# Side-chain swaps in a nanobody against a bacterial nucleotidyltransferase domain

The target is a nucleotidyltransferase domain-containing protein from the Rhizobium/Agrobacterium group.

Target sequence: MTLEERIADAISKAITVTGTMASMDVEILVIGSLAEGRFQEHSDLDFLVRHCPQHLIYAIEGKIEDIVHPFKFDVVYENEIPAHRLDRFTRHAIDARELAERDLPTLGR

Starting nanobody, numbered sequentially along the chain: QVQLVETGGGLVQPGGSLRLSCTASGFIFDWHPMTWYRQAPGKQRELVAVIGSNGRRTNYTDSVRGRFTISRDNTKNMVYLQMNSLKPEDTAVYYCNVYGNSSWGQGTQVTVSS

Computed backbone of the complex, before any changes:
């Protein structure tokens, strides 16, 4: 599997995560190397949860793991980020569908 | 589990047209870009066309640009490939897929010969 194929797989799985979470009233964005266009062969999938109903917190991480396997992943909850660090996590945050559309010509190769 | 069913292939003379259809299930169809690939005997599978999730952005390999048109109907979970001005070098098994997915349907055979 080439790096380009691995990036496409990562983006597709991120879209599935985003859609699955949206159906549960959970708003989630992509952050980290995938969002910033510097994804490598050993990169994790990193997500920012902007909204999550309290009763679903445990359920979402298990569901995300099932979708993104075998990628490793990390989840950051916006409401747990101290205000002075918030920009660091949100500056490059992007919806997975927008990420796919942004890179479509590259992906189509 | 992603499932993809390609139909619409056949035997056609050079200069002719065919319209391929792809029925897709097992994923959130209108959230994902979709692709068409083809594989000729003895050759590697190659990307033919890609379409964004809302259908507005498309791209094509150079050998089919201007002759083939990818489209989608998100209300029916279908992707299409309109193939015009067909040439013998377009002869291949054609496959649709979800962008990033590594499993394939059976494909549909397109044969262009006189």
């Amino acid at each position: 599997m080439t790096l380009e194929e691995r990036i496409a797989d990562a983006i597709s799985k991120a879209i599935t995560v985003t859609g699955t979470m949206a159906s549960m009233d959970v708003e989630i964005l992509v952050i980290g190397s995938l969002a910033e266009g510097r994804f490598q062969e050993h990169s994790d999938l990193d997500f920012l949860v902007r909204h999550c109903p309290q009763h679903l917190i445990y359920a979402i991480e298990g569901k995300i793991e099932d979708i993104v396997h075998p990628f490793k992943f990390d989840v950051v909850y916006e409401n747990e980020i101290p205000a002075h660090r918030l920009d660091r996590f949100t500056r490059h945050a992007i919806d997975a569908r927008e990420l796919a559309e942004r890179d479509l010509p590259t992906l189509g190769r | 589990q992603v499932q993809l069913v390609e139909t619409g292939g056949g035997l056609v003379q050079p200069g002719g047209s065919l319209r391929l259809s792809c029925t897709a299930s097992g994923f959130i169809f209108d959230w994902h870009p979709m692709t068409w690939y083809r594989q000729a005997p003895g050759k590697q599978r190659e990307l033919v066309a890609v379409i964004g999730s809302n259908g507005r952005r498309t791209n094509y390999t150079d050998s089919v640009r201007g002759r083939f048109t990818i489209s989608r109907d998100n209300t029916k979970n279908m992707v299409y490939l309109q193939m015009n001005s067909l040439k013998p070098e377009d002869t291949a098994v054609y496959y649709c897929n979800v962008y990033g997915n590594s499993s394939w349907g059976q494909g549909t055979q397109v044969t262009v010969s006189s």

Every structure and every effect on binding described here is a computed estimate, and none has been measured.

## Design 1

What happens when the nanobody's CDR1 is changed from H to F at position 32?

The swap is predicted to be tolerated, with no clear gain, and the starting design remains the current lead. F32 lies against target S12 and I15, as histidine does. Elsewhere, nanobody W31 reaches target A22, while nanobody Y99 gains contact with target A100 and a hydrogen bond to D103 but loses its backbone hydrogen bond to S12. These changes may roughly cancel.

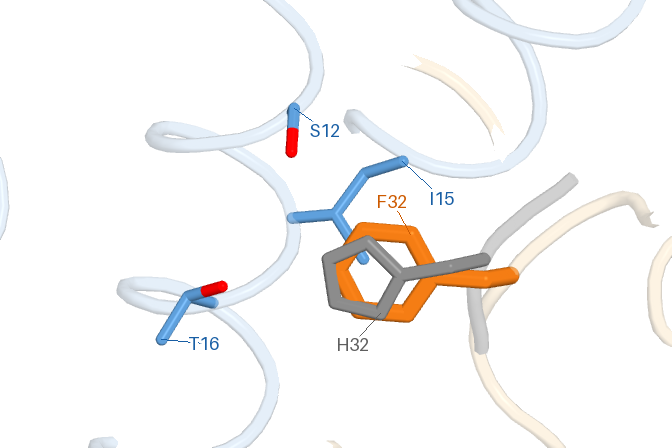
H to F at position 32 beside target S12, I15 and T16, with the old side chain gray, the new one orange and target residues blue. Throughout, dashed lines are the polar contacts of just the one model drawn; only those that persist from model to model count as bonds in the text.

## Design 2

How does the nanobody respond to G to F at position 100, in CDR3?

The calculation strongly disfavors this swap. The glycine only grazes target A8, D9 and S12, and with phenylalanine the complex cannot be placed reliably. Glycine may be needed because space is tight, or because it permits a backbone shape that other residues resist.

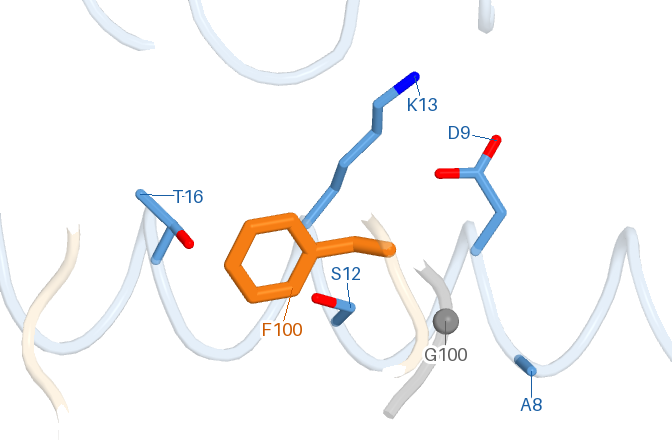
G to F at position 100, laid onto the earlier design's pose, near target A8, D9, S12, K13 and T16.

## Design 3

What is the effect of W to E at position 31, in CDR1?

This design is predicted to bind far worse. Tryptophan covers target I15, T18, G19 and R97, whereas the glutamate variant has no dependable binding geometry. Although glutamate could in principle pair with R97, it probably cannot replace a broad ring lying across this helical surface.

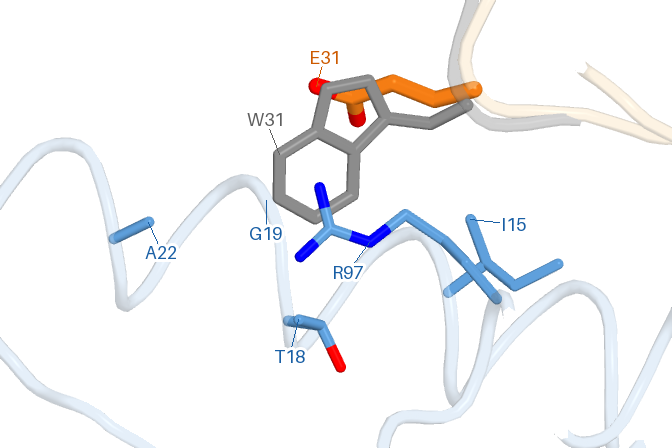
W to E at position 31, with target I15, T18, G19, A22 and R97.

## Design 4

What follows from V to T at position 50, in CDR2?

The swap is predicted to be severely damaging. V50 makes only glancing contact with target L104, yet threonine leaves the arrangement of the two proteins uncertain. So light a contact hardly explains the loss. The side chains are similar in shape, so perhaps this spot poorly accommodates a hydroxyl in place of a methyl group.

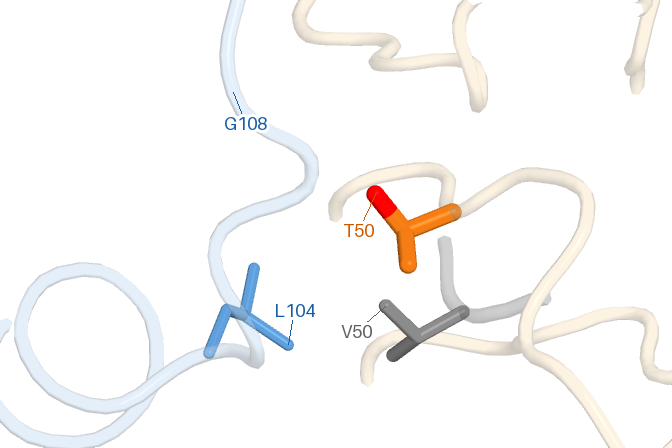
V to T at position 50, with target L104 and G108.

## Design 5

How does P to Y at position 33, in CDR1, affect the complex?

Predicted binding is much worse. Proline sits against target A100 and L104, and no trustworthy complex emerges with tyrosine. The compact proline ring probably suits this nonpolar spot while also restraining the CDR1 backbone, and a long aromatic side chain could upset both roles.

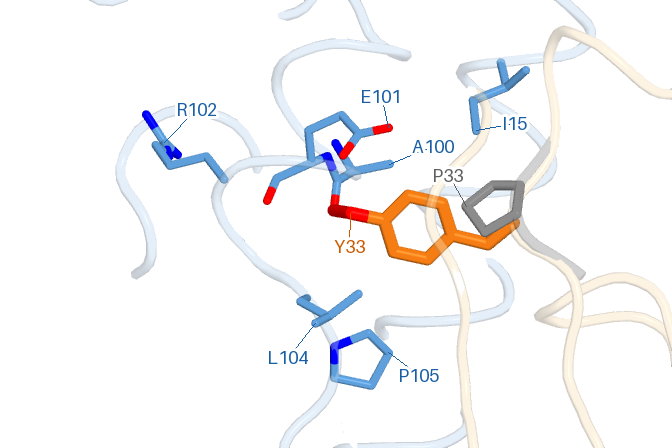
P to Y at position 33, with target I15, A100, E101, R102, L104 and P105.

## Design 6

What does W to Y at position 31 do?

The swap is predicted to be advantageous, and this design becomes the current lead. Y31 meets the same target residues as tryptophan: I15, T18, G19 and R97. The contacts therefore do not explain the gain. A smaller ring with a polar tip may fit more comfortably on a patch that mixes nonpolar and polar groups.

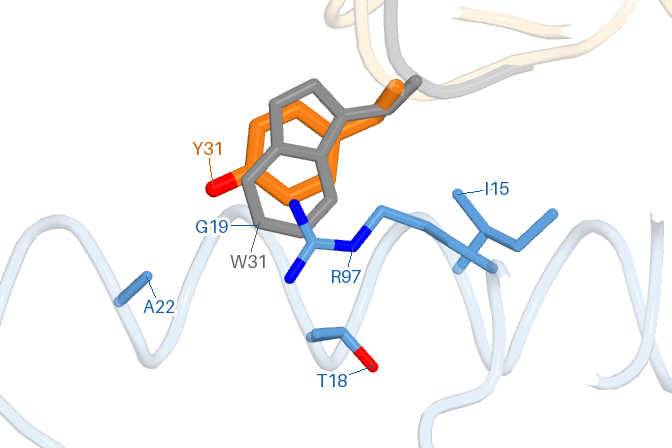
W to Y at position 31, with target I15, T18, G19, A22 and R97.

## Design 7

With Y31 in place, what comes of Y to L at position 99, in CDR3?

The calculation disfavors it by a wide margin. In the current lead, Y99 touches target A8, I11 and P105, and its backbone hydrogen-bonds to S12. Leucine keeps the A8 contact and the backbone bond but loses I11 and P105. A hydrogen bond gained between nanobody S53 and target E101 does not compensate. Leucine is hydrophobic, but it seems to lack the reach or flat shape this site needs.

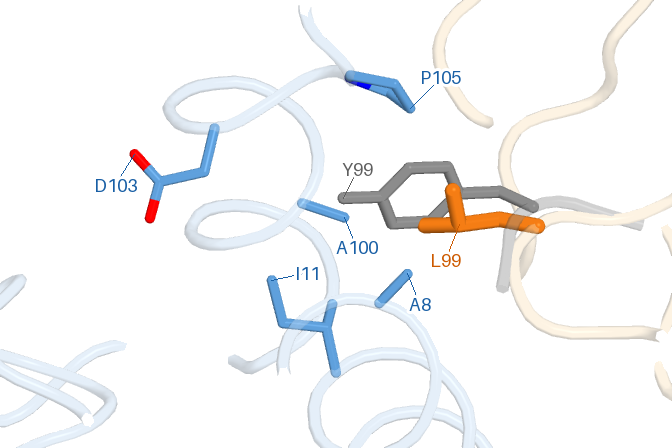
Y to L at position 99, with target A8, I11, A100, D103 and P105.

## Design 8

How does Y to K at position 99 compare with the current lead?

It is predicted to bind far worse. Tyrosine's contacts with target A8, I11 and P105 give way to a complex too uncertain to interpret. Lysine has length, but it is thin, flexible and charged, which probably makes it a poor partner for these nonpolar residues.

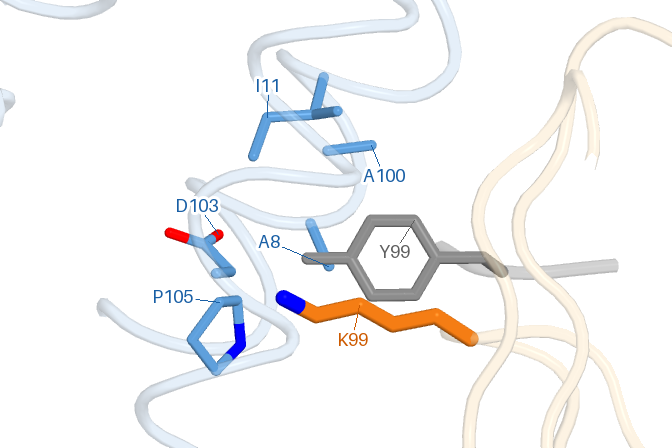
Y to K at position 99, with target A8, I11, A100, D103 and P105.

## Design 9

What is the result of G to Y at position 100?

This swap is predicted to be highly damaging. Glycine sits at the edge of contact with target A8, D9 and S12, and the tyrosine variant finds no convincing placement. The result matches that for phenylalanine, suggesting that the difficulty is ring bulk or the loss of glycine's flexibility, which a hydroxyl cannot remedy.

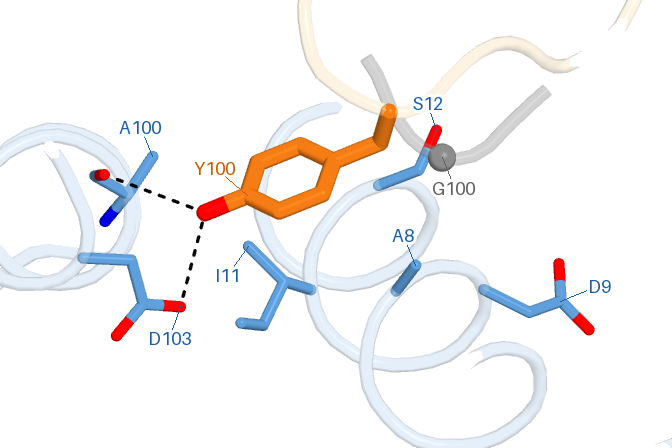
G to Y at position 100, with target A8, D9, I11, S12, A100 and D103.

## Design 10

Where does H to Y at position 32 leave the nanobody?

It is predicted to bind worse, so the current lead stands. In that lead, H32 touches target S12 and I15 and hydrogen-bonds to T16. Tyrosine keeps all of this and adds a hydrogen bond to the S12 backbone. Nanobody Y99 also gains contact with target A100, while nanobody R57 loses its hydrogen bond to the backbone of target E101. The cause of the decline is unclear, but an added hydrogen bond evidently does not guarantee a better prediction.

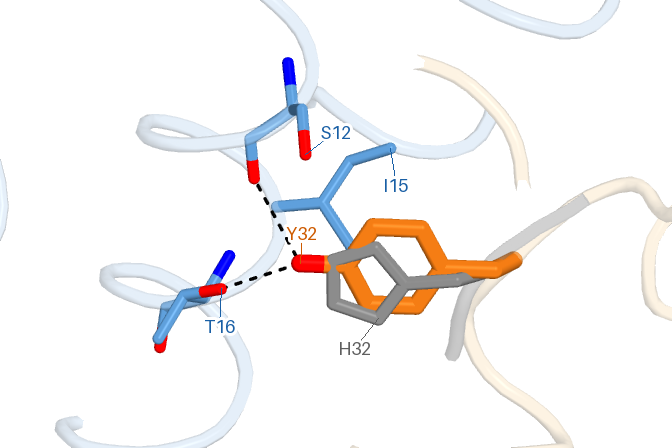
H to Y at position 32, with target S12, I15 and T16.

## Design 11

What happens with Y to G at position 99?

The calculation heavily disfavors this design. Glycine removes the ring that meets target A8, I11 and P105, and the binding geometry becomes unreliable. It could in principle still make the backbone hydrogen bond to target S12, so the side chain appears essential here, although extra loop flexibility may also contribute.

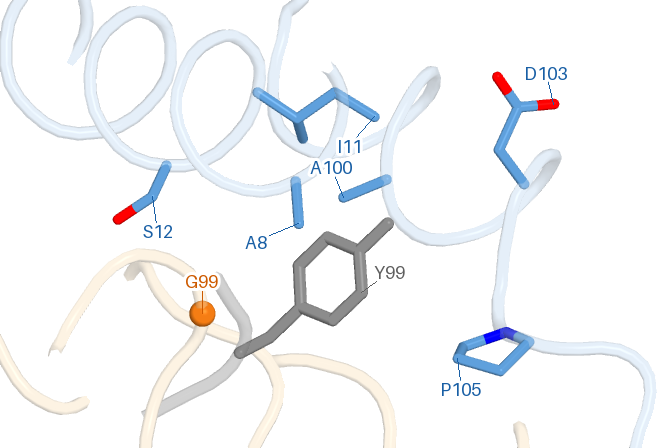
Y to G at position 99, with target A8, I11, S12, A100, D103 and P105.

## Design 12

How does the nanobody fare with Y to S at position 31?

A large loss of binding is predicted. Tyrosine spans target I15, T18, G19 and R97, while the serine variant cannot be positioned with any certainty. Serine retains a hydroxyl but is far too short to cover the same patch, which points to the importance of the ring.

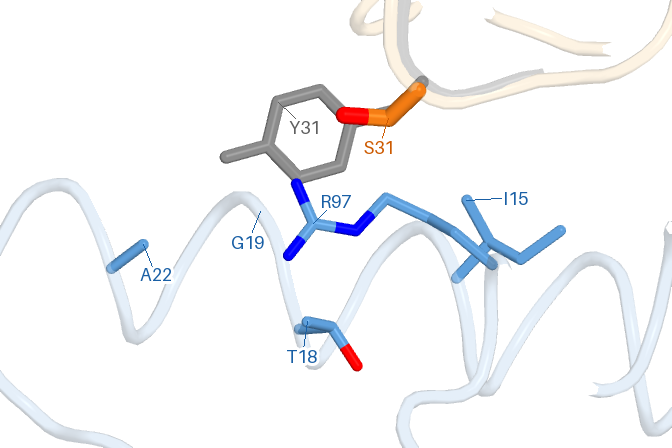
Y to S at position 31, with target I15, T18, G19, A22 and R97.

## Design 13

What does H to F at position 32 do now that its neighbor is Y31?

The calculation favors the swap, and the design with Y31 and F32 becomes the current lead. Phenylalanine keeps the contacts with target S12 and I15 but gives up histidine's hydrogen bond to T16. Nanobody Y99 gains target A100 and loses its backbone bond to S12, and nanobody R57 loses its bond to the backbone of target E101.

The A100 gain and R57 loss also occur with Y32, so they cannot explain why the two rings fare differently. A wholly nonpolar ring may simply sit better against target I15. Since the same swap is neutral beside W31, its benefit seems to depend on its neighbor.

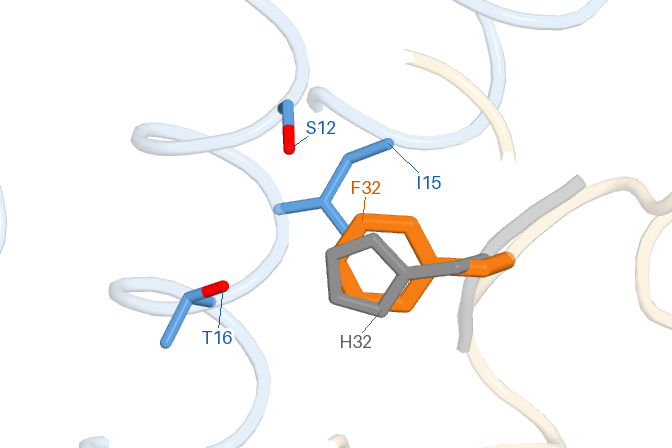
H to F at position 32, with target S12, I15 and T16.

## Design 14

On this background, what is the effect of Y to R at position 99?

It is predicted to be very damaging. Y99 now lies against target A8, I11, A100 and D103 and hydrogen-bonds to D103. Arginine might conceivably form a salt bridge with that aspartate, but no credible complex results. Together with leucine, lysine and glycine, this suggests that the site needs tyrosine's aromatic shape, and that length or charge is no substitute.

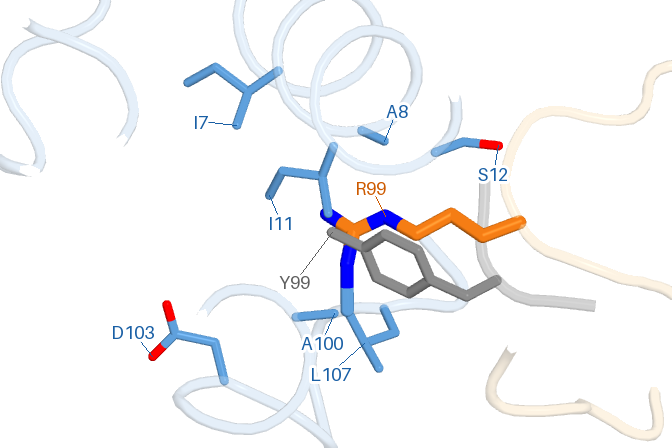
Y to R at position 99, with target I7, A8, I11, S12, A100, D103 and L107.

## Design 15

What comes of Y to F at position 31?

This design is predicted to bind worse than the current lead. Phenylalanine still meets target T18, G19 and R97 but loses I15. Only the hydroxyl has been removed, so that group appears useful even though it makes no identified hydrogen bond to the target. It may help position the ring or suit a partly exposed edge.

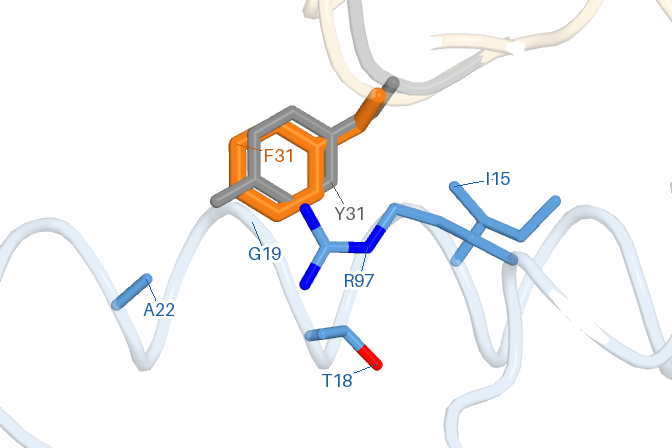
Y to F at position 31, with target I15, T18, G19, A22 and R97.

## Design 16

How does Y to K at position 31 turn out?

The swap is strongly disfavored by the calculation. Tyrosine's coverage of target I15, T18, G19 and R97 is replaced by an unresolved binding arrangement. Lysine could be repelled by R97, but glutamate and serine also fare very badly here, so the missing aromatic ring is the likelier common cause.

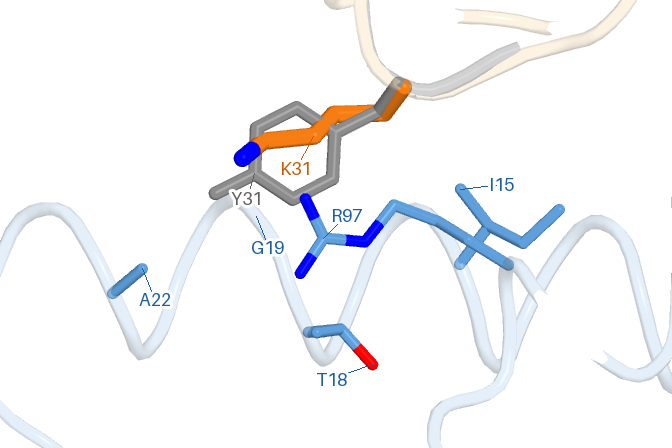
Y to K at position 31, laid onto the earlier design's pose, near target I15, T18, G19, A22 and R97.

## Design 17

What follows from G to Y at position 52, in CDR2?

The swap is predicted to be tolerated, about level with the current lead, and it is not carried forward. Glycine just brushes target E101, whereas tyrosine rests against both E101 and L104. However, nanobody Y31 loses target I15, and nanobody S53 loses its backbone hydrogen bond to E101. There seems to be room for a ring, but its new contacts may be offset by those losses.

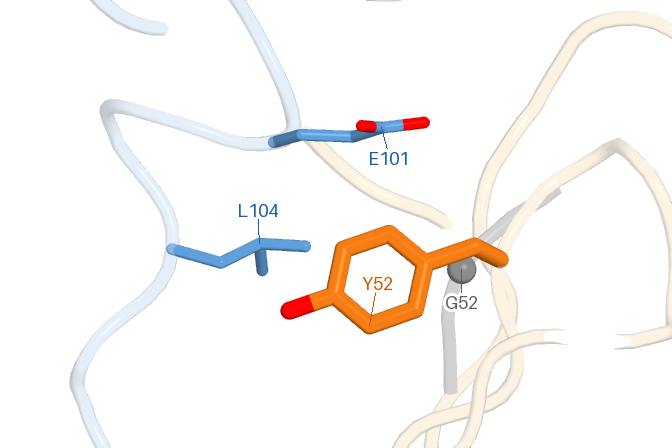
G to Y at position 52, with target E101 and L104.

## Design 18

What is the effect of N to D at position 54, in CDR2?

This design is predicted to bind better and becomes the current lead. Neither asparagine nor aspartate makes lasting contact with the target, so direct contacts do not account for the gain. The negative charge might influence the shape of CDR2 or the placement of the nanobody's nearby arginines, but that is conjecture.

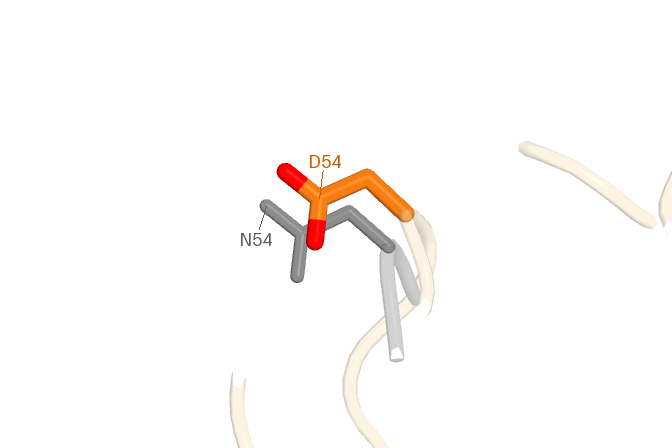
N to D at position 54, with no target residue close enough to be drawn.

## Design 19

How does P to W at position 33 affect the current lead?

The calculation predicts far worse binding, and the swap is dropped. Proline nestles against target A100 and L104, while tryptophan yields no well-defined complex. As with tyrosine, the likely causes are crowding, loss of proline's backbone restraint, or both.

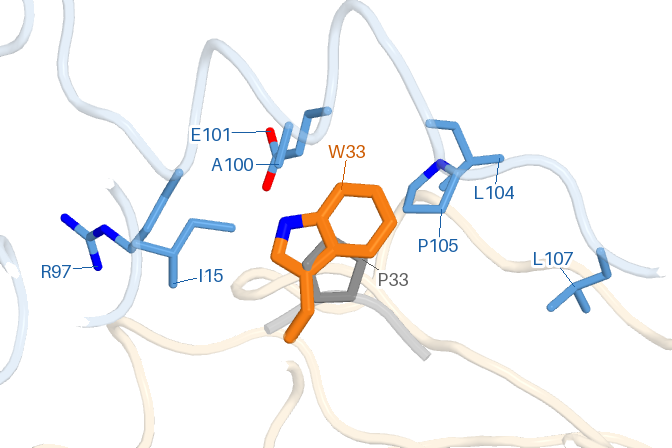
P to W at position 33, with target I15, R97, A100, E101, L104, P105 and L107.

## The final design and what the target wants

The best design overall is design 18, which combines W to Y at position 31, H to F at position 32 and N to D at position 54. It is predicted to bind far better than the starting nanobody, with a confidently modelled interface.

Final sequence: QVQLVETGGGLVQPGGSLRLSCTASGFIFDYFPMTWYRQAPGKQRELVAVIGSDGRRTNYTDSVRGRFTISRDNTKNMVYLQMNSLKPEDTAVYYCNVYGNSSWGQGTQVTVSS

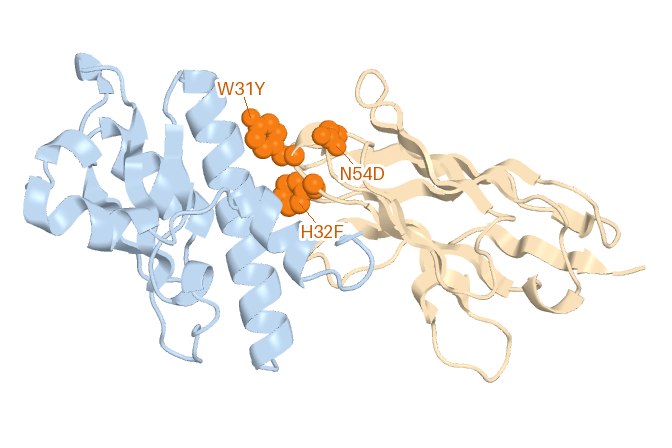
The whole final complex, with the target pale blue, the nanobody pale orange and the side chains that differ from the start shown as orange spheres.

The predictions favor aromatic rings against the target's helical surface. Nanobody position 31 covers target I15, T18, G19 and R97 and does best with tyrosine, while neighboring I28 also meets G19. Beside Y31, position 32 prefers phenylalanine against target S12 and I15. In CDR3, nanobody Y99 spans target A8, I11, A100, D103 and L104 and hydrogen-bonds to D103, and every replacement tried is strongly disfavored.

Around these rings, the calculation favors keeping compact residues: nanobody P33 against target A100 and L104, nanobody V50 against the target's loop residue L107, and glycine at nanobody position 100. In CDR2, R57 forms a salt bridge with target E101, though no swap tests its importance. Aspartate is favored at position 54 without direct contact, and tyrosine at position 52 is tolerated without benefit.

The predictions argue against small or charged replacements at nanobody positions 31 and 99, leucine at 99, tyrosine at 32, threonine at 50, and large rings at 33 or 100. On this target, they appear to reward well-fitted rings more than additional hydrogen bonds.